Interviewer: The target is a DUF1569 domain-containing protein from Chitinophagaceae.

Target sequence: MQSLFNSDTYFDTIHRLNKLTPESKPLWGKMNAAQMFAHCKEVFKIPLSDVQQPRVFIGVLLGWMVKSKLYNDSPWRKNLPTSPYFKIIDERDFYIEKLRLTELIAKFYSSGPGWIGKYPHPFFGKFTPEQWGKSMFKHLDHHLKQFGV

Starting minibinder sequence: MSEKERLLRRFFRIVERVNDEDDLLELVSVFRPYWEAVTDGDGSVSRSEIDALRAKALRVLDRVEPRARRSPGPGILADYTPLLYAILELALD

A model of the two together, with the target as the first chain:
């Protein structure tokens, strides 16, 4: 799995994100592009947090079973269920959400592997810097592919 | 269906019904090392170690399952049933 800490991967990802327009349609699922940006933004806040988020009990109990799926080489299936914690159901502004997601991706990349992920993931527990870089890329790549880019 | 897939489905059927916290924690504690060993894929755990882990998991599954089946009402994790099925589907993927 590529890591978002790799410069070629980071710049390619930004390029792919910039191909989207307010008129872009998903190939699967119900989110529009603005909602997808907002969803990805909430996921990127986790490794960038400077406070411990409350641990989710069911994640402590069973999260280990699926943790490697977040950063392994196996692509996710198209209709994989979204966690209720990250579901976006309201209307979002395309340009605002694109800007905010782009800022968090840039912050993640520029901070580097030594300065992100201060606290365990609230569902999955502790990630290594490599696992953070791979998982943030894998999640974003899945949703960019959802929109054909 | 593979042996690991049959055991995973059995594990979830029991976990969904279990109503004793100690049984739930024991089930998870014995199943985790087995599952990690069979899904690791790099061969860091020997076949004989995997067999021992499976046997330990089976002994706990066989002991807990009748207690879970006899219990009236929903289990400890009943409110999490949709999330349990989402985790199962992802683990099988």

Designer: Every structure and every verdict on binding here comes from computation, not from experiment.

Interviewer: What does Asp93Asn do at the binder's C-terminus?

Designer: It underperforms the starting design in silico. Asn93 rests against the target's Arg77 as the aspartate does, but the binder's Leu90 loses touch with target Lys69. Giving up a negative charge near these basic residues may be the cost. The starting sequence remains the working design.

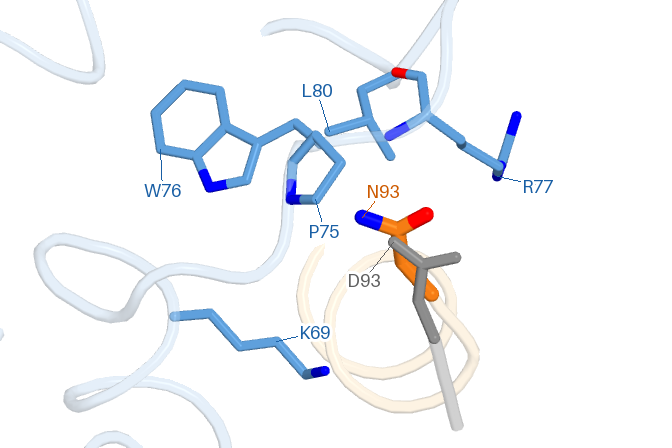
Asp93Asn, with the old side chain in gray, the new one in orange, and target residues including Lys69, Trp76 and Arg77 in blue. Throughout, dashed lines are the polar contacts of just the one model drawn; a bond that most other predictions lack is treated as absent in the text.

Interviewer: How about Leu24Tyr in helix 2, together with Tyr80Trp in the loop before helix 4?

Designer: The modelled interface deteriorates sharply. Originally, Leu24 meets the target's Leu61 and Tyr80 meets its Ile58. The mutant cannot be placed reliably on the target, so there are no new contacts to read. Both side chains grow, which suggests crowding, but either could be responsible.

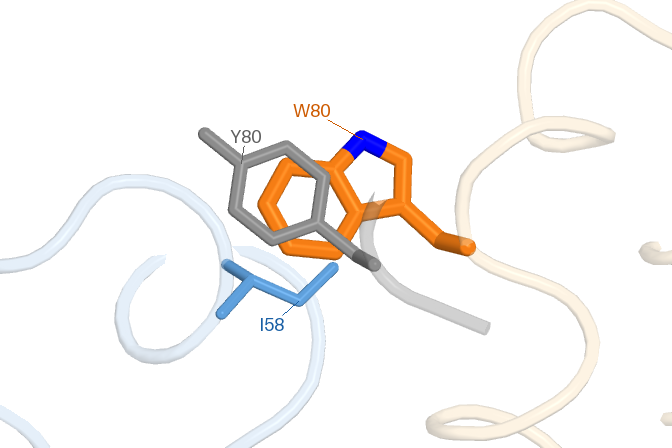
Tyr80Trp, shown with target Ile58.

Interviewer: And Tyr80Asn on its own?

Designer: That is predicted to be beneficial. The smaller asparagine still touches target Ile58, while the binder's Leu83 gains the target's Pro84 and Tyr85, and its Phe12 reaches Leu62. Removing the ring may let neighboring helix 4 settle more closely. This mutant becomes the working design.

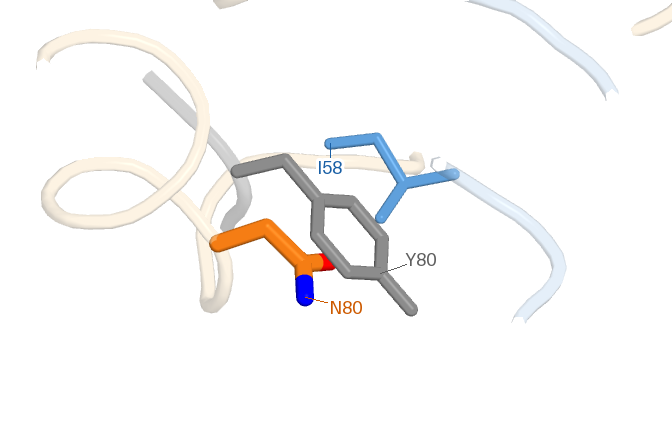
Tyr80Asn beside target Ile58.

Interviewer: What happens with Glu89Arg in helix 4?

Designer: The mutant is less likely to bind, by the model. Glu89 makes a salt bridge and a backbone hydrogen bond with the target's Arg77, and lies against its Pro81. Arginine retains only the proline contact. The likely problem is that a positive charge now stands where Arg77 had a negative partner.

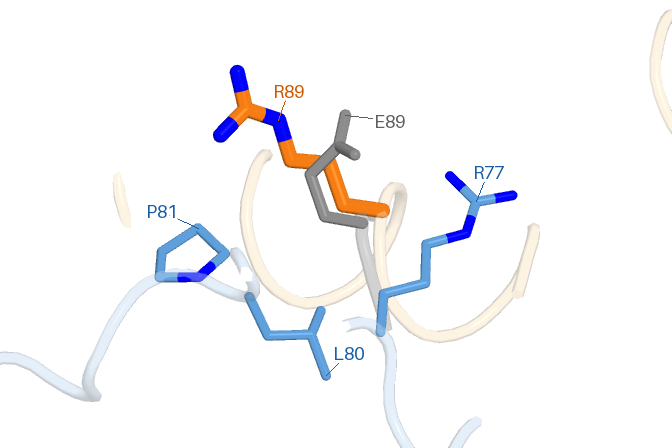
Glu89Arg with target Arg77, Leu80 and Pro81.

Interviewer: What about Leu84Tyr, in the same helix?

Designer: It underperforms badly in silico. Leucine contacts target Ile58, and tyrosine adds Leu62. Elsewhere, though, the binder's Leu83, Tyr85 and Asp93 lose the target's Pro84, Pro81 and Trp76, respectively. The larger ring seems to shift helix 4 against the target's loop, so an extra local contact need not help overall.

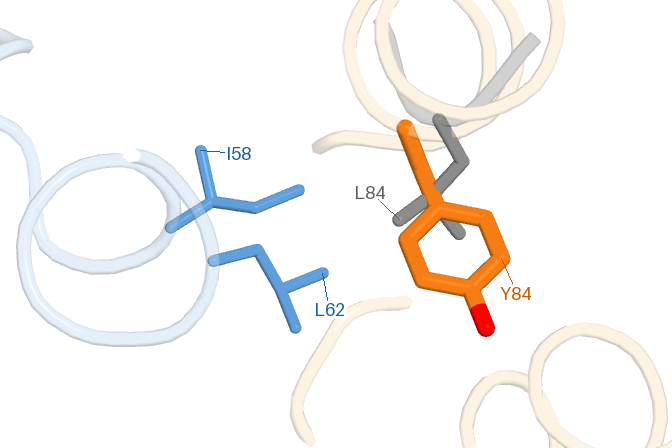
Leu84Tyr near target Ile58 and Leu62.

Interviewer: How does Pro82Asp fare in combination with Leu90Phe, both in helix 4?

Designer: The pair outperforms the working design in silico. Leu90 touches the target's Val66 and Lys69; phenylalanine keeps both and extends to Leu70, Trp76 and Leu80, a largely hydrophobic patch well suited to an aromatic ring. Asp82 sits against target Pro84, which the proline only grazes. Some polar contacts with target Arg77 go, including a salt bridge from the binder's Asp93. The added burial plausibly compensates, though neither mutation can be credited separately. Both are carried into the working design.

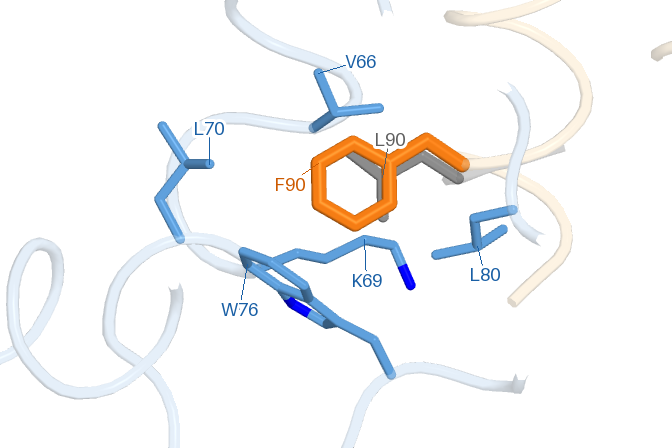
Leu90Phe among target Val66, Lys69, Leu70, Trp76 and Leu80.

Interviewer: And Leu25Ile in helix 2, paired with Phe90Tyr?

Designer: Together they are predicted to be deleterious. Position 25 loses its faint contact with target Leu61. Tyr90 holds on to the target's Val66, Trp76 and Leu80, but not Lys69 or Leu70. A hydroxyl may fit poorly in that greasy patch, although Leu25Ile could share the blame.

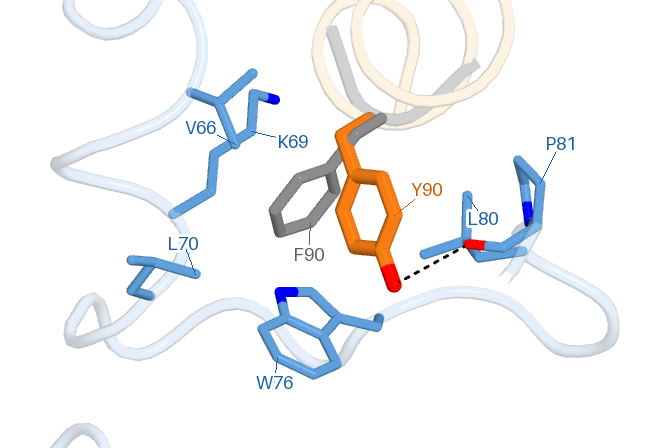
Phe90Tyr with target Val66, Lys69, Leu70, Trp76, Leu80 and Pro81.

Interviewer: What comes of Arg32Phe in helix 2 with Asp82Trp?

Designer: This mutant is much less likely to bind, by the model. Phe32 lies against target Trp64 as the arginine does, and Trp82 adds target Ser83 to its Pro84 contact. However, the binder's Glu36 leaves Trp64, and its Leu83 leaves the target's Pro84 and Tyr85. Each ring may be displacing a neighbor, but their effects can't be separated here.

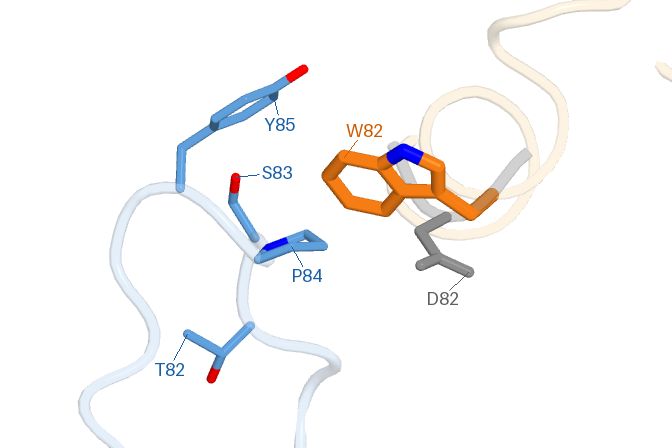
Asp82Trp alongside target Thr82, Ser83, Pro84 and Tyr85.

Interviewer: What is the result of Ile87Ser, midway along helix 4?

Designer: A large deterioration of the modelled interface. Isoleucine nestles against the target's Leu62 and Phe123, whereas serine only brushes Val66 and Phe123. A small polar side chain probably leaves this hydrophobic site underfilled, and brings a hydroxyl to a spot with little to hydrogen-bond to.

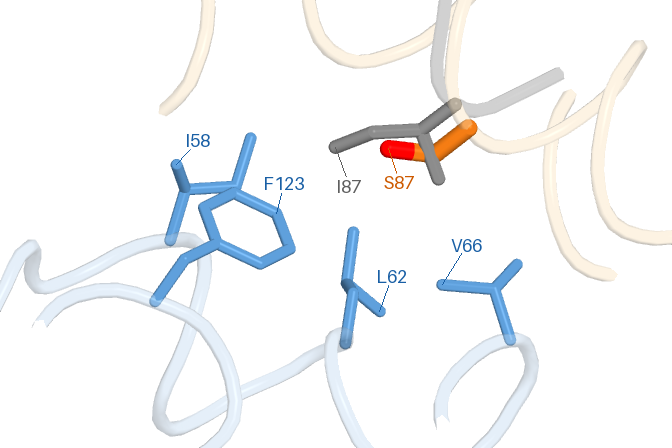
Ile87Ser with target Ile58, Leu62, Val66 and Phe123.

Interviewer: How does Arg32Tyr do by itself?

Designer: It underperforms the working design in silico. Tyrosine keeps the contact with target Trp64, but the binder's Glu36 loses its own, as in the mutant carrying Phe32. Arg32 and Glu36 are one helical turn apart, so the arginine may hold the glutamate in place while offering its positive charge to the tryptophan ring. Neither aromatic replacement supplies that charge.

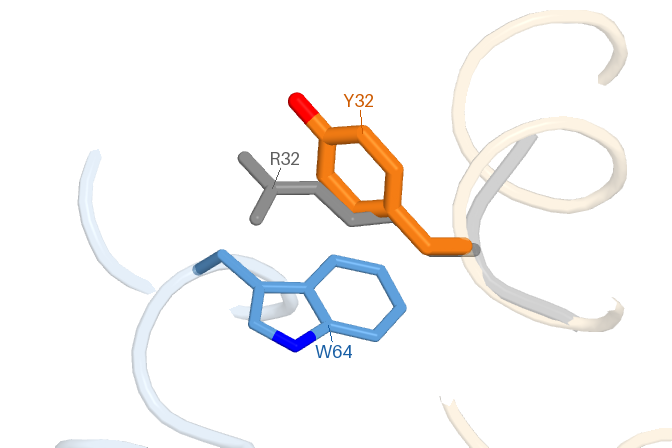
Arg32Tyr next to target Trp64.

Interviewer: What about Ile87Met together with Ala91Arg, near the end of helix 4?

Designer: The combination is predicted to be strongly deleterious. Met87 preserves the contacts with target Leu62 and Phe123 and adds Val66. Arg91 stays on target Met65, like the alanine, and hydrogen-bonds to its backbone, but also brings a positive charge close to the target's Lys69. Meanwhile the binder's Phe12, Glu36 and Leu77 each lose a contact. Repulsion and bulk at 91 are plausible causes, though the more flexible methionine may also contribute.

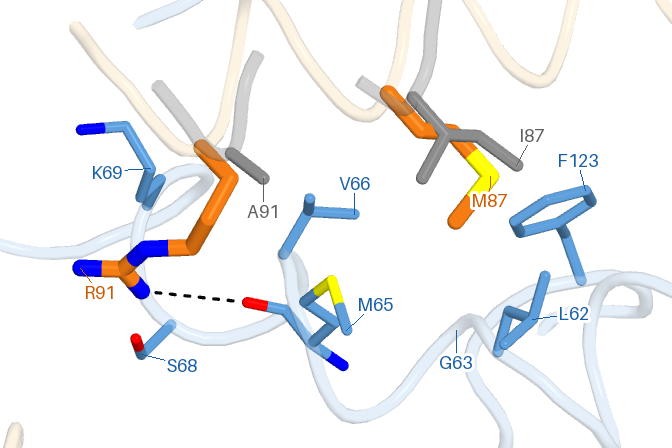
Ile87Met and Ala91Arg with target residues including Leu62, Met65, Val66, Lys69 and Phe123.

Interviewer: And Glu21Leu in helix 2 with Leu83Val in helix 4?

Designer: They are predicted to be neutral. Glu21 has no consistent partner on the target, and leucine there only skims Phe57. Val83 reaches the same target residues as Leu83: Ile58, Pro84, Tyr85 and Phe123. A shorter hydrophobic side chain appears adequate, unless the two mutations offset each other. The working design stays as it is.

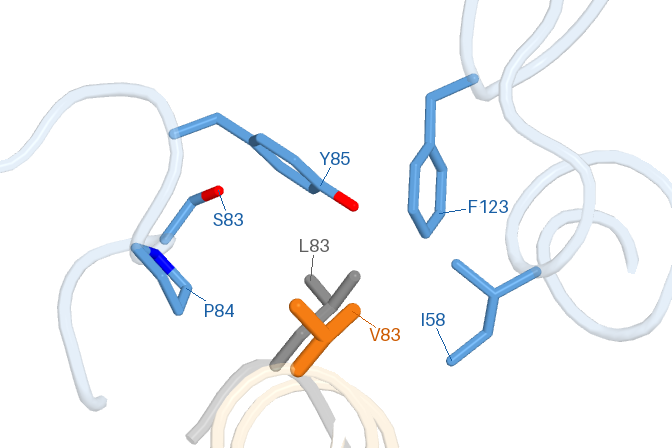
Leu83Val amid target Ile58, Ser83, Pro84, Tyr85 and Phe123.

Interviewer: What does Ala86Val do, also in helix 4?

Designer: The modelled interface is about as good as before. Alanine lightly touches the target's Pro81, Thr82 and Ser83, and valine makes firmer contact with Pro81 and Ser83. But the binder's Phe12 loses target Leu62 and its Leu77 loses Ile58, so gains and losses may cancel. The valine isn't kept.

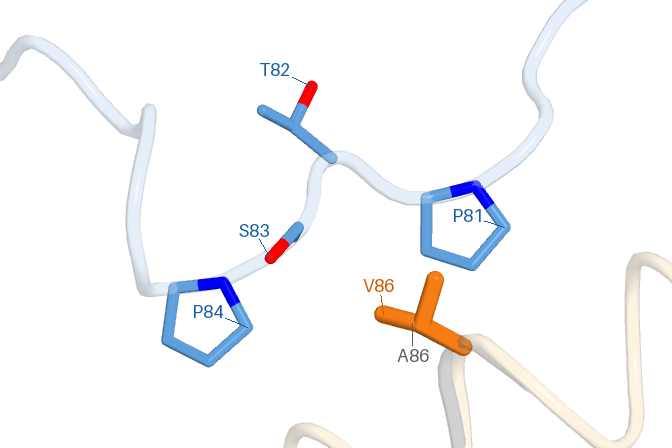
Ala86Val facing target Pro81, Thr82, Ser83 and Pro84.

Interviewer: How about Leu77Tyr, in the loop leading into helix 4?

Designer: Binding becomes less likely, by the model. Leucine covers the target's Phe57 and Ile58. Tyrosine trades Phe57 for Leu61, and the binder's Asn80 comes away from Ile58. The ring may fit this corner less well, though such modest changes don't fully explain the result.

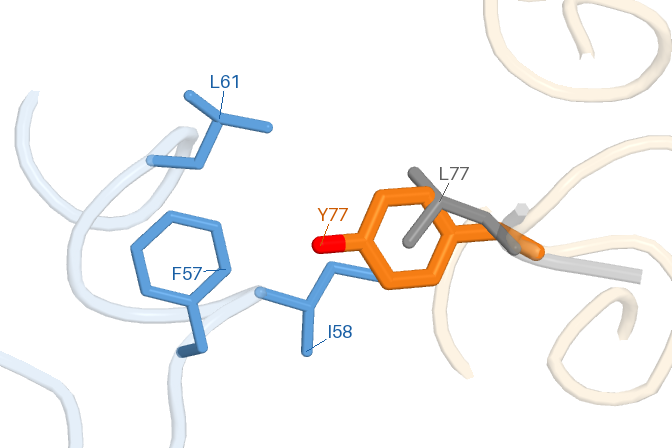
Leu77Tyr with target Phe57, Ile58 and Leu61.

Interviewer: And Ala91Phe?

Designer: It underperforms by a wide margin in silico. Alanine touches only target Met65, while phenylalanine also reaches Val66 and Lys69. Yet the binder's Phe12, Leu77 and Leu83 lose the target's Leu62, Ile58 and Pro84, respectively. The ring probably props the two surfaces apart. A need for a small residue here would also fit the mutant carrying Arg91.

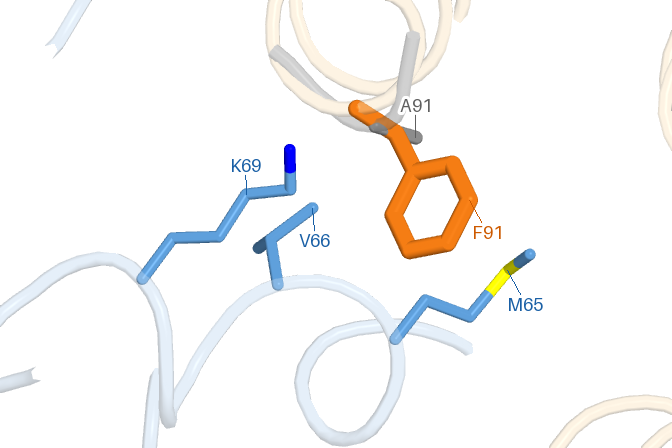
Ala91Phe against target Met65, Val66 and Lys69.

Interviewer: Which design comes out best overall?

Designer: The one carrying Tyr80Asn, Pro82Asp and Leu90Phe. It far outperforms the starting design in silico, and its interface is predicted with confidence.

Final sequence: MSEKERLLRRFFRIVERVNDEDDLLELVSVFRPYWEAVTDGDGSVSRSEIDALRAKALRVLDRVEPRARRSPGPGILADNTDLLYAILEFALD

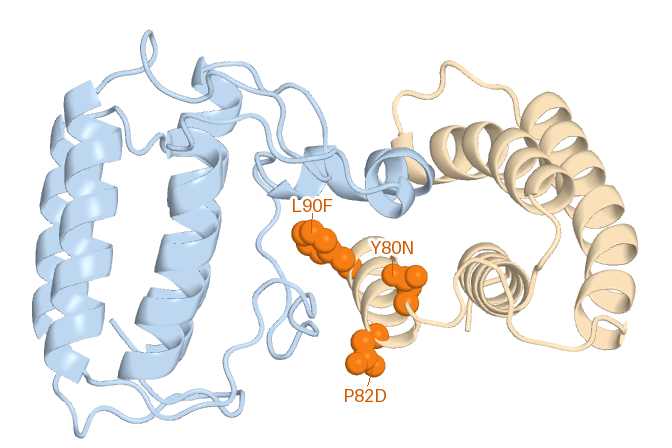
The whole final complex, with the target in pale blue, the binder in pale orange, and side chains that differ from the start as orange spheres.

Interviewer: So what does this target want from a binder?

Designer: The predictions favor well-fitted hydrophobic cover over the target's helical stretch from Phe57 to Leu70 and the loop that follows. The binder's first two helices meet target Leu61, Leu62, Trp64 and Met65 through Leu8, Phe11, Phe12, Leu24, Val28, Phe31 and Trp35. On helix 4, the favored choices are an aliphatic residue at 83, isoleucine at 87 against target Leu62 and Phe123, and phenylalanine at 90 reaching target Leu70, Trp76 and Leu80. Leucine is preferred at 77 and 84, a compact residue such as asparagine at 80, and alanine at 91.

Around those binder positions, the model favors Glu89 and Asp93 near the target's Arg77, Asp82 beside its Pro84, and Arg32 with Glu36 at its Trp64. It disfavors positive charge facing target Arg77 or Lys69, a small polar residue at binder position 87, and aromatic rings at 32, 77, 84 or 91. Above all, the predictions argue against bulk that gains a local contact while loosening the fit elsewhere.